Designing a minibinder against THEM4

The target is acyl-coenzyme A thioesterase THEM4, from Actinomycetes.

Target sequence: MYADHTFDERHLGAPGLAHGGAISAACDDIMGFTLWIARTPAVTRTLTVEYRQPVPLHTPIRLSAWIDHESDRLLHIAAVGSFDDRTYFTSSGVFVKVDVAHFRRYADLSTIDDFFANFTRTD

Starting binder sequence: QNYYFKLKKQGPMTREEARLLAATLLAFAIVVDAEKRGASKKVIKKARKELQKYADQLEKVAVASRSQRLLFAVEQLLQ

Predicted starting complex, target first:
Amino acid sequence: MYADHTFDERHLGAPGLAHGGAISAACDDIMGFTLWIARTPAVTRTLTVEYRQPVPLHTPIRLSAWIDHESDRLLHIAAVGSFDDRTYFTSSGVFVKVDVAHFRRYADLSTIDDFFANFTRTD
Amino acid sequence: QNYYFKLKKQGPMTREEARLLAATLLAFAIVVDAEKRGASKKVIKKARKELQKYADQLEKVAVASRSQRLLFAVEQLLQ
């Protein structure tokens, strides 16, 4: 999967450059899109980013992501940020497949209890 | 299949966007779980109705914020 992503002044790190945190957030986002396409509910266990070159602001970085490996409990997703045949960063993530109970535990929404009362039956 | 799109909105989600995304993802996980365990058509239909409800709310805030990230999420989670 591919997306073109341009960092701007909201993502400023060092002068003229995208902040490393903004780059890691973009990697997590493109990996999330990959999970959504795969229709596999999962949460991030690890996210590793290798910053290979400084990323100038206003550069149309191509984010590419794919499922590298999938097991019963895990997805391994890889991503690359590139422009003009240069690799600016690479990333790998380990995602843990989750059941409904996991989401319910951490979703502090007043409507969630009503939702569960209507759809989740133990009997 | 390869998906391509251009991200036009960047920055952190608002609290309301994050809340609605979390609710939509929970509703989606319930649908996936029901389908995997072979639940009845009635149970799956009810779960998908709740998914649609939260996805519609998420779409409204995503349009208002011009978030292509969240609009893509709505599209994929409803399939």

All structures and binding outcomes here are computed predictions, with no measurements behind them.

Round 1. Would L77E make the starting binder worse or better at binding? Prediction: Neither. In binder helix 3, leucine rests against target W36, whereas glutamate forms a salt bridge with target R39. Binder L7 also loses a backbone hydrogen bond, so gains and losses may cancel. The starting design remains the parent sequence, on which mutations are made.

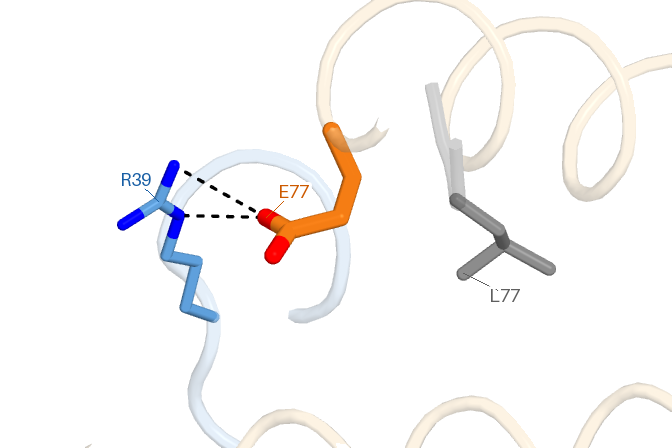
L77E beside target R39, with the old binder overlaid on the new pose, the old side chain gray, the new one orange and the target blue. Here and below, any dashes link polar atoms that lie close in one sampled model; only those that persist from model to model count as bonds in the text.

Round 2. Does F5V+A27W+V43Y+L77K give better affinity than the parent sequence has? Prediction: No, poorer affinity. The variant cannot be placed reliably and is dropped. Valine may fail to replace binder F5 against target M1, A3 and F33, and lysine may repel target R39, but no single mutation can be blamed.

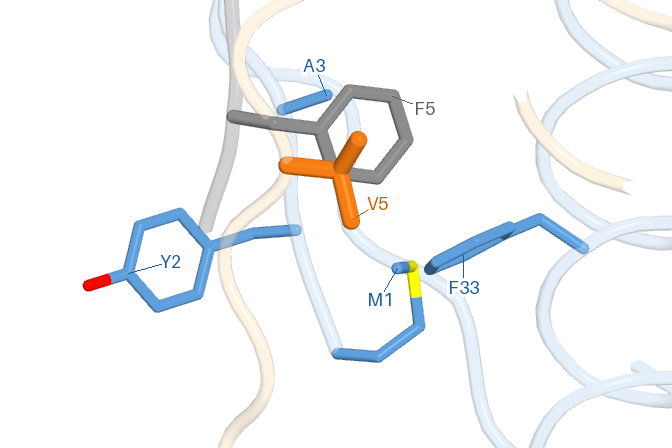
F5V with target M1, Y2, A3 and F33.

Round 3. Is the effect of Y54R on affinity positive, negative or null? Prediction: Null. Tyrosine in binder helix 2 only grazes target F115, while arginine lies against it. The closer contact brings no evident advantage, and the parent sequence stays.

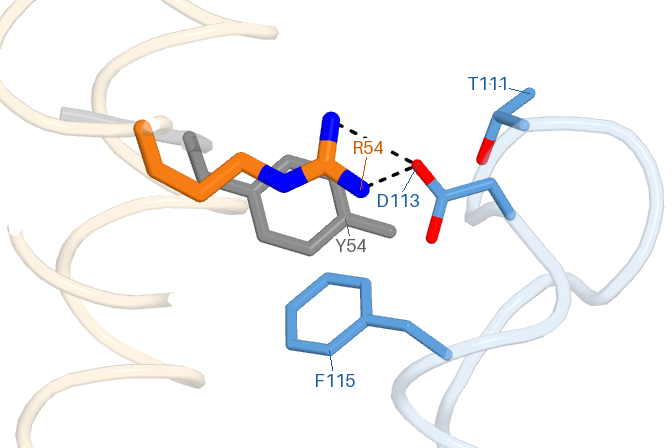
Y54R with target T111, D113 and F115.

Round 4. Is L7R harmful or helpful to the complex? Prediction: Harmful. This binder loop leucine touches target A3, H5 and F33, and its backbone hydrogen-bonds to target D4. Arginine yields no dependable pose, perhaps because this partly nonpolar site accommodates a charge poorly. Leucine is kept.

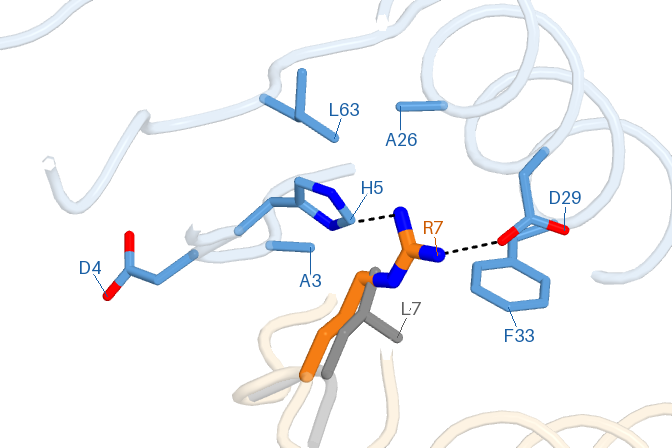
L7R with target A3, D4, H5 and F33.

Round 5. Hypothetically, would Q10Y make binding worse or better? Prediction: Worse. The binder's loop glutamine just brushes target R10 and H11, yet tyrosine leaves the binding mode uncertain. Such light contacts do not explain the decline. The mutation is discarded.

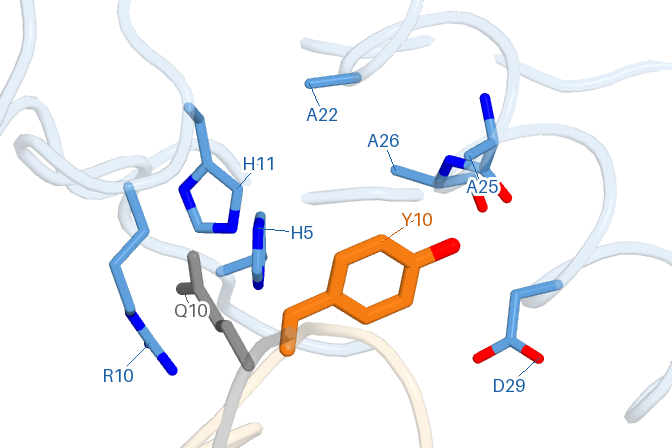
Q10Y with target H5, R10, H11 and D29.

Round 6. Does L25W improve on the affinity of the parent sequence? Prediction: No, about equal affinity. In binder helix 1, leucine contacts target F103, while tryptophan reaches target L35, W36, T40 and P41 instead. This looks like an even trade of surfaces, and it is not adopted.

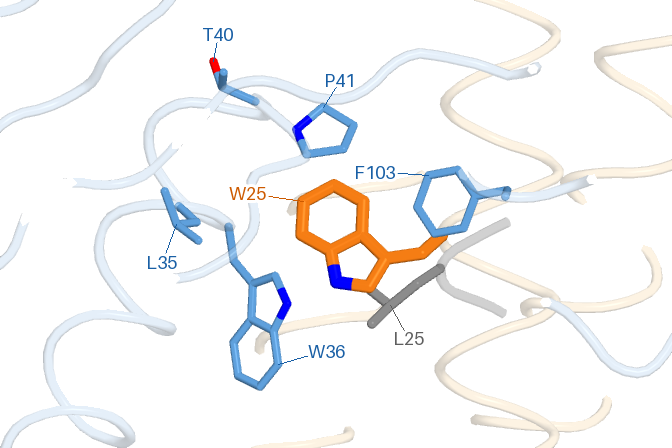
L25W with target L35, W36, T40, P41 and F103.

Round 7. Is the effect of E50D on affinity positive, negative or null? Prediction: Null. Glutamate in binder helix 2 leans on target F115, and the shorter aspartate loses that contact. Binder L26 picks up target F115, which may compensate. The parent sequence is unchanged.

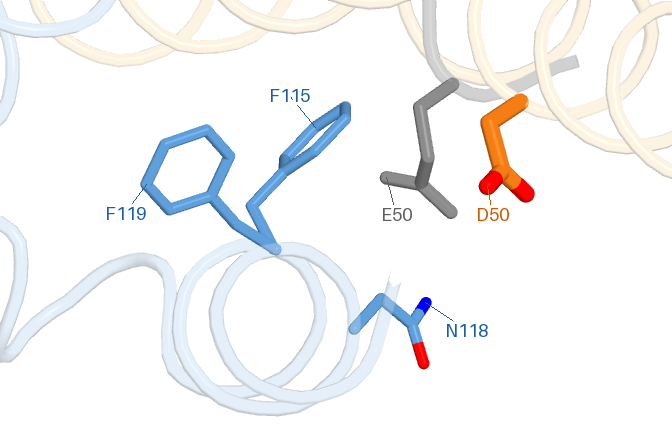
E50D with target F115, N118 and F119.

Round 8. Is N2H+K6A+R19D+F72M harmful or helpful to the complex? Prediction: Very harmful. No convincing pose emerges, and the set is rejected. Binder N2, K6 and R19 only skim the target, whereas F72 in helix 3 sits against target F33, W36 and I37. Losing that ring is a plausible cause, though it is not tested alone.

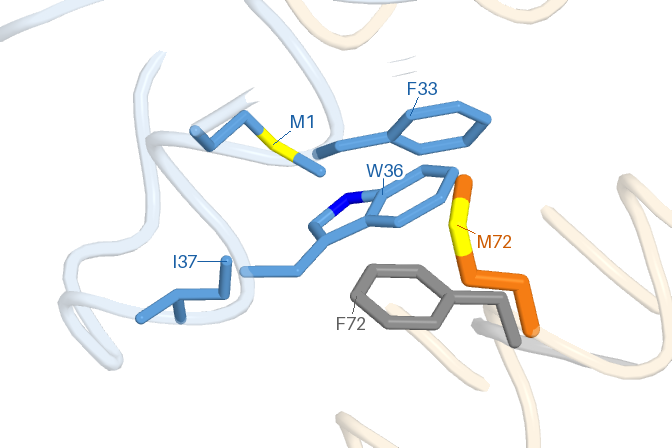
F72M, overlaid on the earlier design's pose, with target M1, F33, W36 and I37.

Round 9. Would A29D make this design a worse binder or a better one? Prediction: Far worse. The alanine in binder helix 1 faces target P41 and F103. With aspartate the complex has no trustworthy arrangement, probably because burying a charge against nonpolar rings is costly. The parent sequence stands.

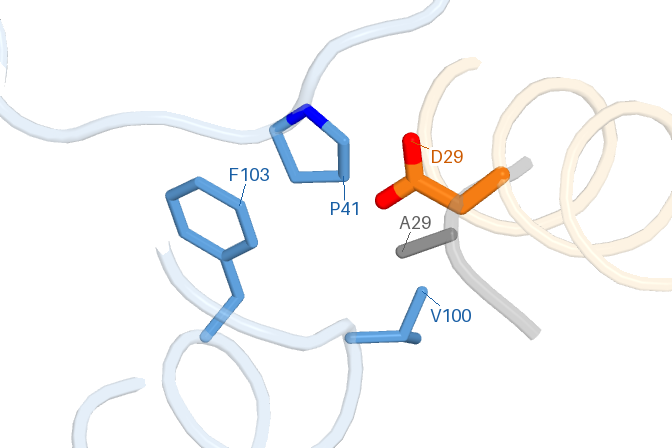
A29D with target P41, V100 and F103.

Round 10. Does Y4L+Q10F+R48Q+E50L give better affinity than the parent sequence has? Prediction: No, poorer affinity. In the parent sequence, binder Y4 touches target Y2 and hydrogen-bonds to target D4, while binder E50 meets target F115. Any relief of repulsion between binder R48 and target R39 seems outweighed, but the pose is too uncertain to show how. None of these mutations is kept.

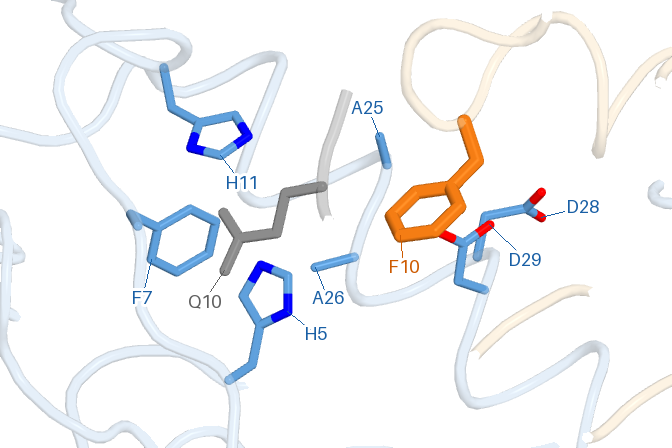
Q10F, overlaid on the earlier design's pose, with target H5, F7, H11 and D29.

Round 11. Is the effect of A29W on affinity positive, negative or null? Prediction: Positive. Tryptophan in binder helix 1 keeps alanine's contacts with target P41 and F103 and adds target W36, R39 and T40. Its broad ring probably fills space that alanine leaves open, without aspartate's charge. Elsewhere, binder Q10 gains hydrogen bonds and R19 a salt bridge, while some packing is lost. A29W joins the parent sequence.

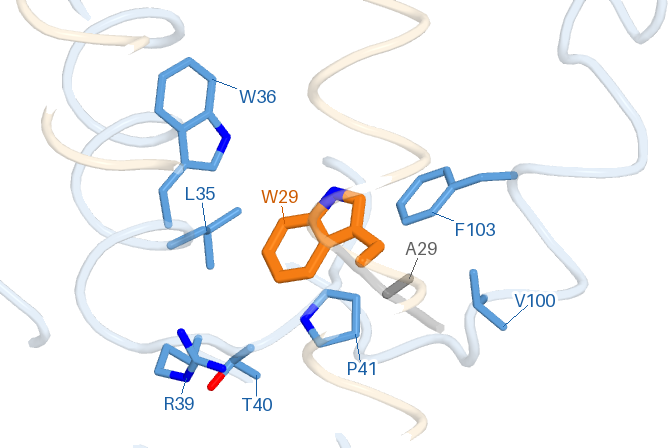
A29W with target W36, R39, T40, P41 and F103.

Round 12. Is L21E+R69Y+F72Y+A73V harmful or helpful to the complex? Prediction: Very helpful. In binder helix 3, position 69 trades a salt bridge with target D29 for packing against target D29, I30, F33 and W36. Binder V73 extends alanine's contact with target W36 to F33 and I37. Binder Y72 keeps target F33 but leaves M1, and binder E21 gives up a faint contact with target W36. Fuller coverage of this hydrophobic patch may explain the gain, though no mutation earns individual credit. All are carried forward.

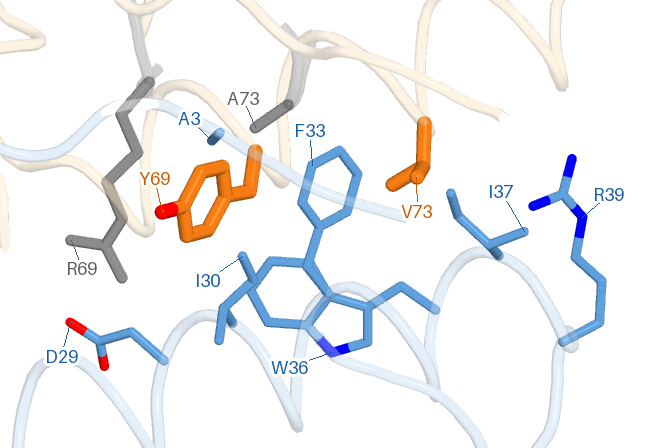
R69Y+A73V, with the old binder overlaid on the new pose, beside target D29, I30, F33, W36 and I37.

Round 13. Hypothetically, would Y69M make binding worse or better? Prediction: Neither. Methionine in binder helix 3 retains tyrosine's contacts with target D29 and F33 but loses I30 and W36. A flexible nonpolar side chain apparently serves about as well as a ring here. The parent sequence keeps tyrosine.

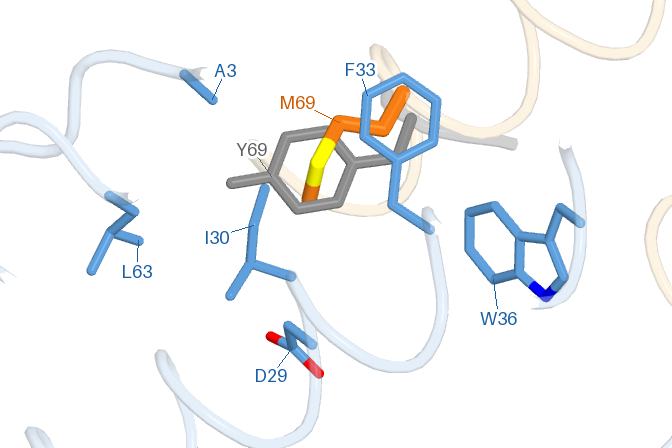
Y69M with target D29, I30, F33 and W36.

Round 14. Does Q10H give better affinity than the parent sequence has? Prediction: Yes, better affinity. Histidine in the binder loop preserves hydrogen bonds to target T6 and R10. It loses the one to target H5 but now nestles against both H5 and T6, and binder L7 and L26 regain contacts. A compact polar ring may fit where tyrosine does not, although tyrosine's result comes from an earlier parent sequence. Q10H is adopted.

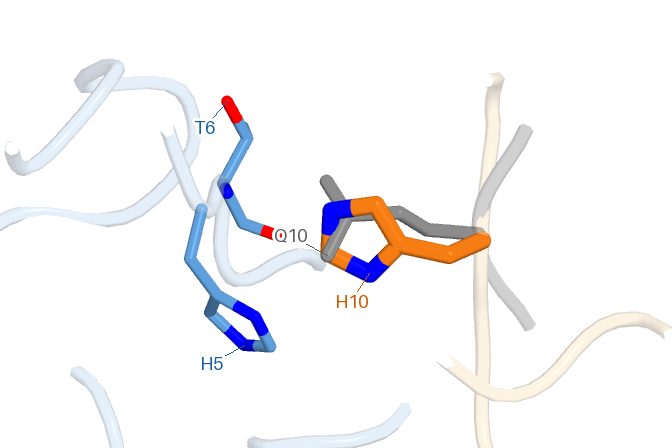
Q10H with target H5 and T6.

Round 15. Is the effect of A39K on affinity positive, negative or null? Prediction: Null. This binder loop alanine has no lasting contact, and lysine scarcely reaches target D123. Opposite charges probably contribute little when so loosely paired. Alanine stays.

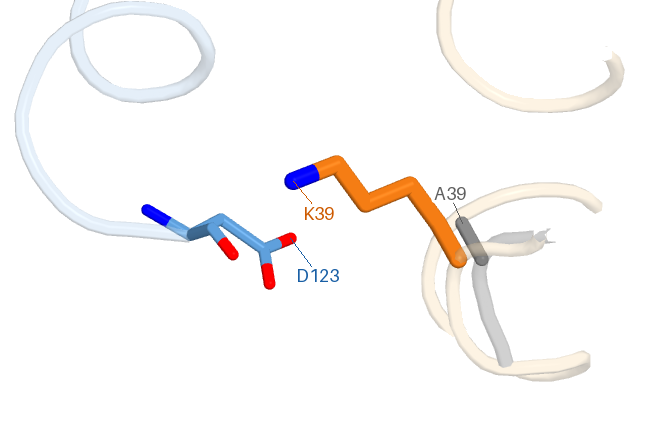
A39K with target D123.

Round 16. Is E50I harmful or helpful to the complex? Prediction: Neither; roughly neutral. Isoleucine in binder helix 2 removes a negative charge near target D113, keeps target F115 and adds F116. However, binder A47 loses target F115 and binder R66 loses target W36, possibly offsetting the benefit. Glutamate is retained.

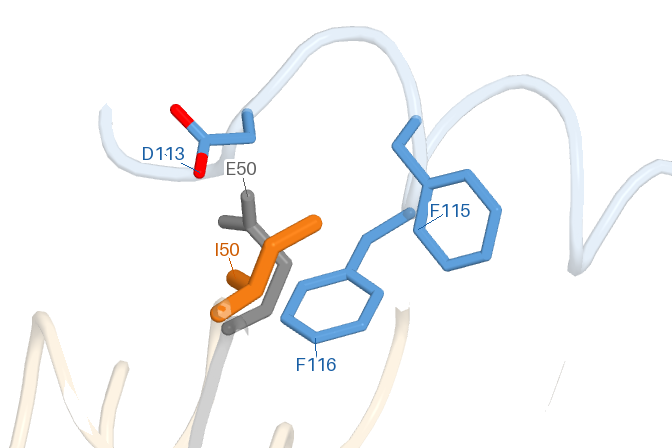
E50I with target D113, F115 and F116.

Round 17. Would Y4E+F5H+L25D+Y72F make binding worse or better? Prediction: Far worse. Binder loop positions 4 and 5 lose their packing and hydrogen bonds, which involve target Y2, D4 and F33. Binder D25 hydrogen-bonds to target W36 in place of leucine's nonpolar contact, while binder F72 still meets target F33. The pose moves, and binder H10 loses target H5 and T6. A loosened loop may be responsible, but the effects cannot be separated. The set is dropped.

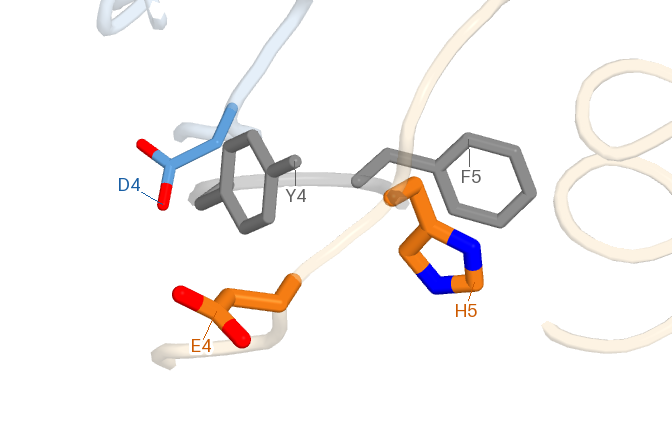
Y4E+F5H near target D4, with the old binder overlaid on the new pose.

Round 18. Does Y4A+I30S+E50S+S65T improve on the affinity of the parent sequence? Prediction: No, much poorer affinity. In binder helix 1, position 30 exchanges packing against target F115, F116 and F119 for a hydrogen bond to target R104. Binder positions 4 and 65 lose hydrogen bonds to target D4 and H5, position 50 leaves target F115, and the binder shifts. Lost hydrophobic coverage probably contributes, though no cause is isolated. The parent sequence is kept.

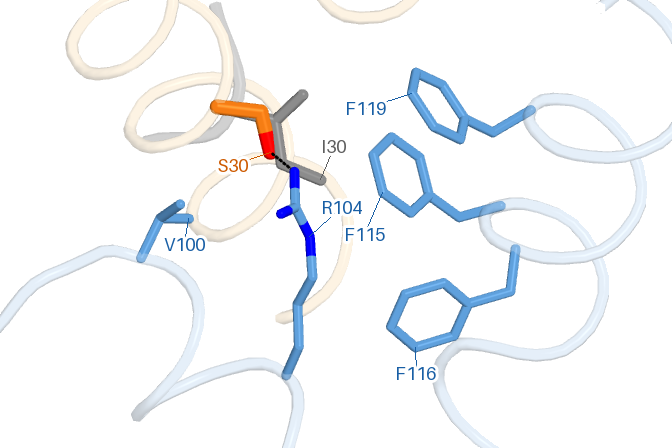
I30S with target R104, F115, F116 and F119.

The best design overall carries Q10H+L21E+A29W+R69Y+F72Y+A73V. Its interface is modelled with confidence, and it is predicted to bind far better than the starting design.

Final sequence: QNYYFKLKKHGPMTREEARLEAATLLAFWIVVDAEKRGASKKVIKKARKELQKYADQLEKVAVASRSQYLLYVVEQLLQ

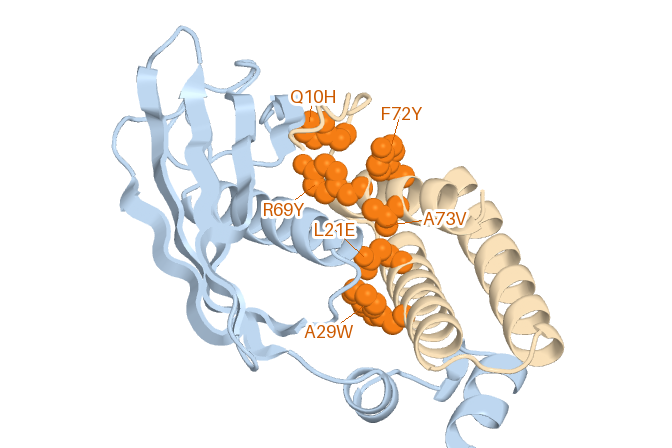
The final complex, with the target pale blue, the binder pale orange and side chains that differ from the start as orange spheres.

Against this target, the predictions favor nonpolar coverage around target F33, W36, P41 and F103. The clearest single lesson is binder position 29, where tryptophan improves on alanine and aspartate does much worse. In binder helix 3, they favor Y69, Y72 and V73, introduced together with E21, and tolerate methionine at 69. Binder L26 and I30 cover the aromatic patch around target F116 and probably need to stay hydrophobic, though neither is tested alone.

The predictions also favor a binder loop that pairs its backbone with the target's N-terminal strand, with leucine at 7, histidine at 10 and, on the evidence of grouped mutations, aromatic residues at 4 and 5. They argue against arginine at 7, tyrosine at 10, and combinations that replace hydrophobic contacts with polar ones. New charges at binder positions 39, 54 and 77 bring no predicted gain, so an extra contact is not enough by itself to improve a design.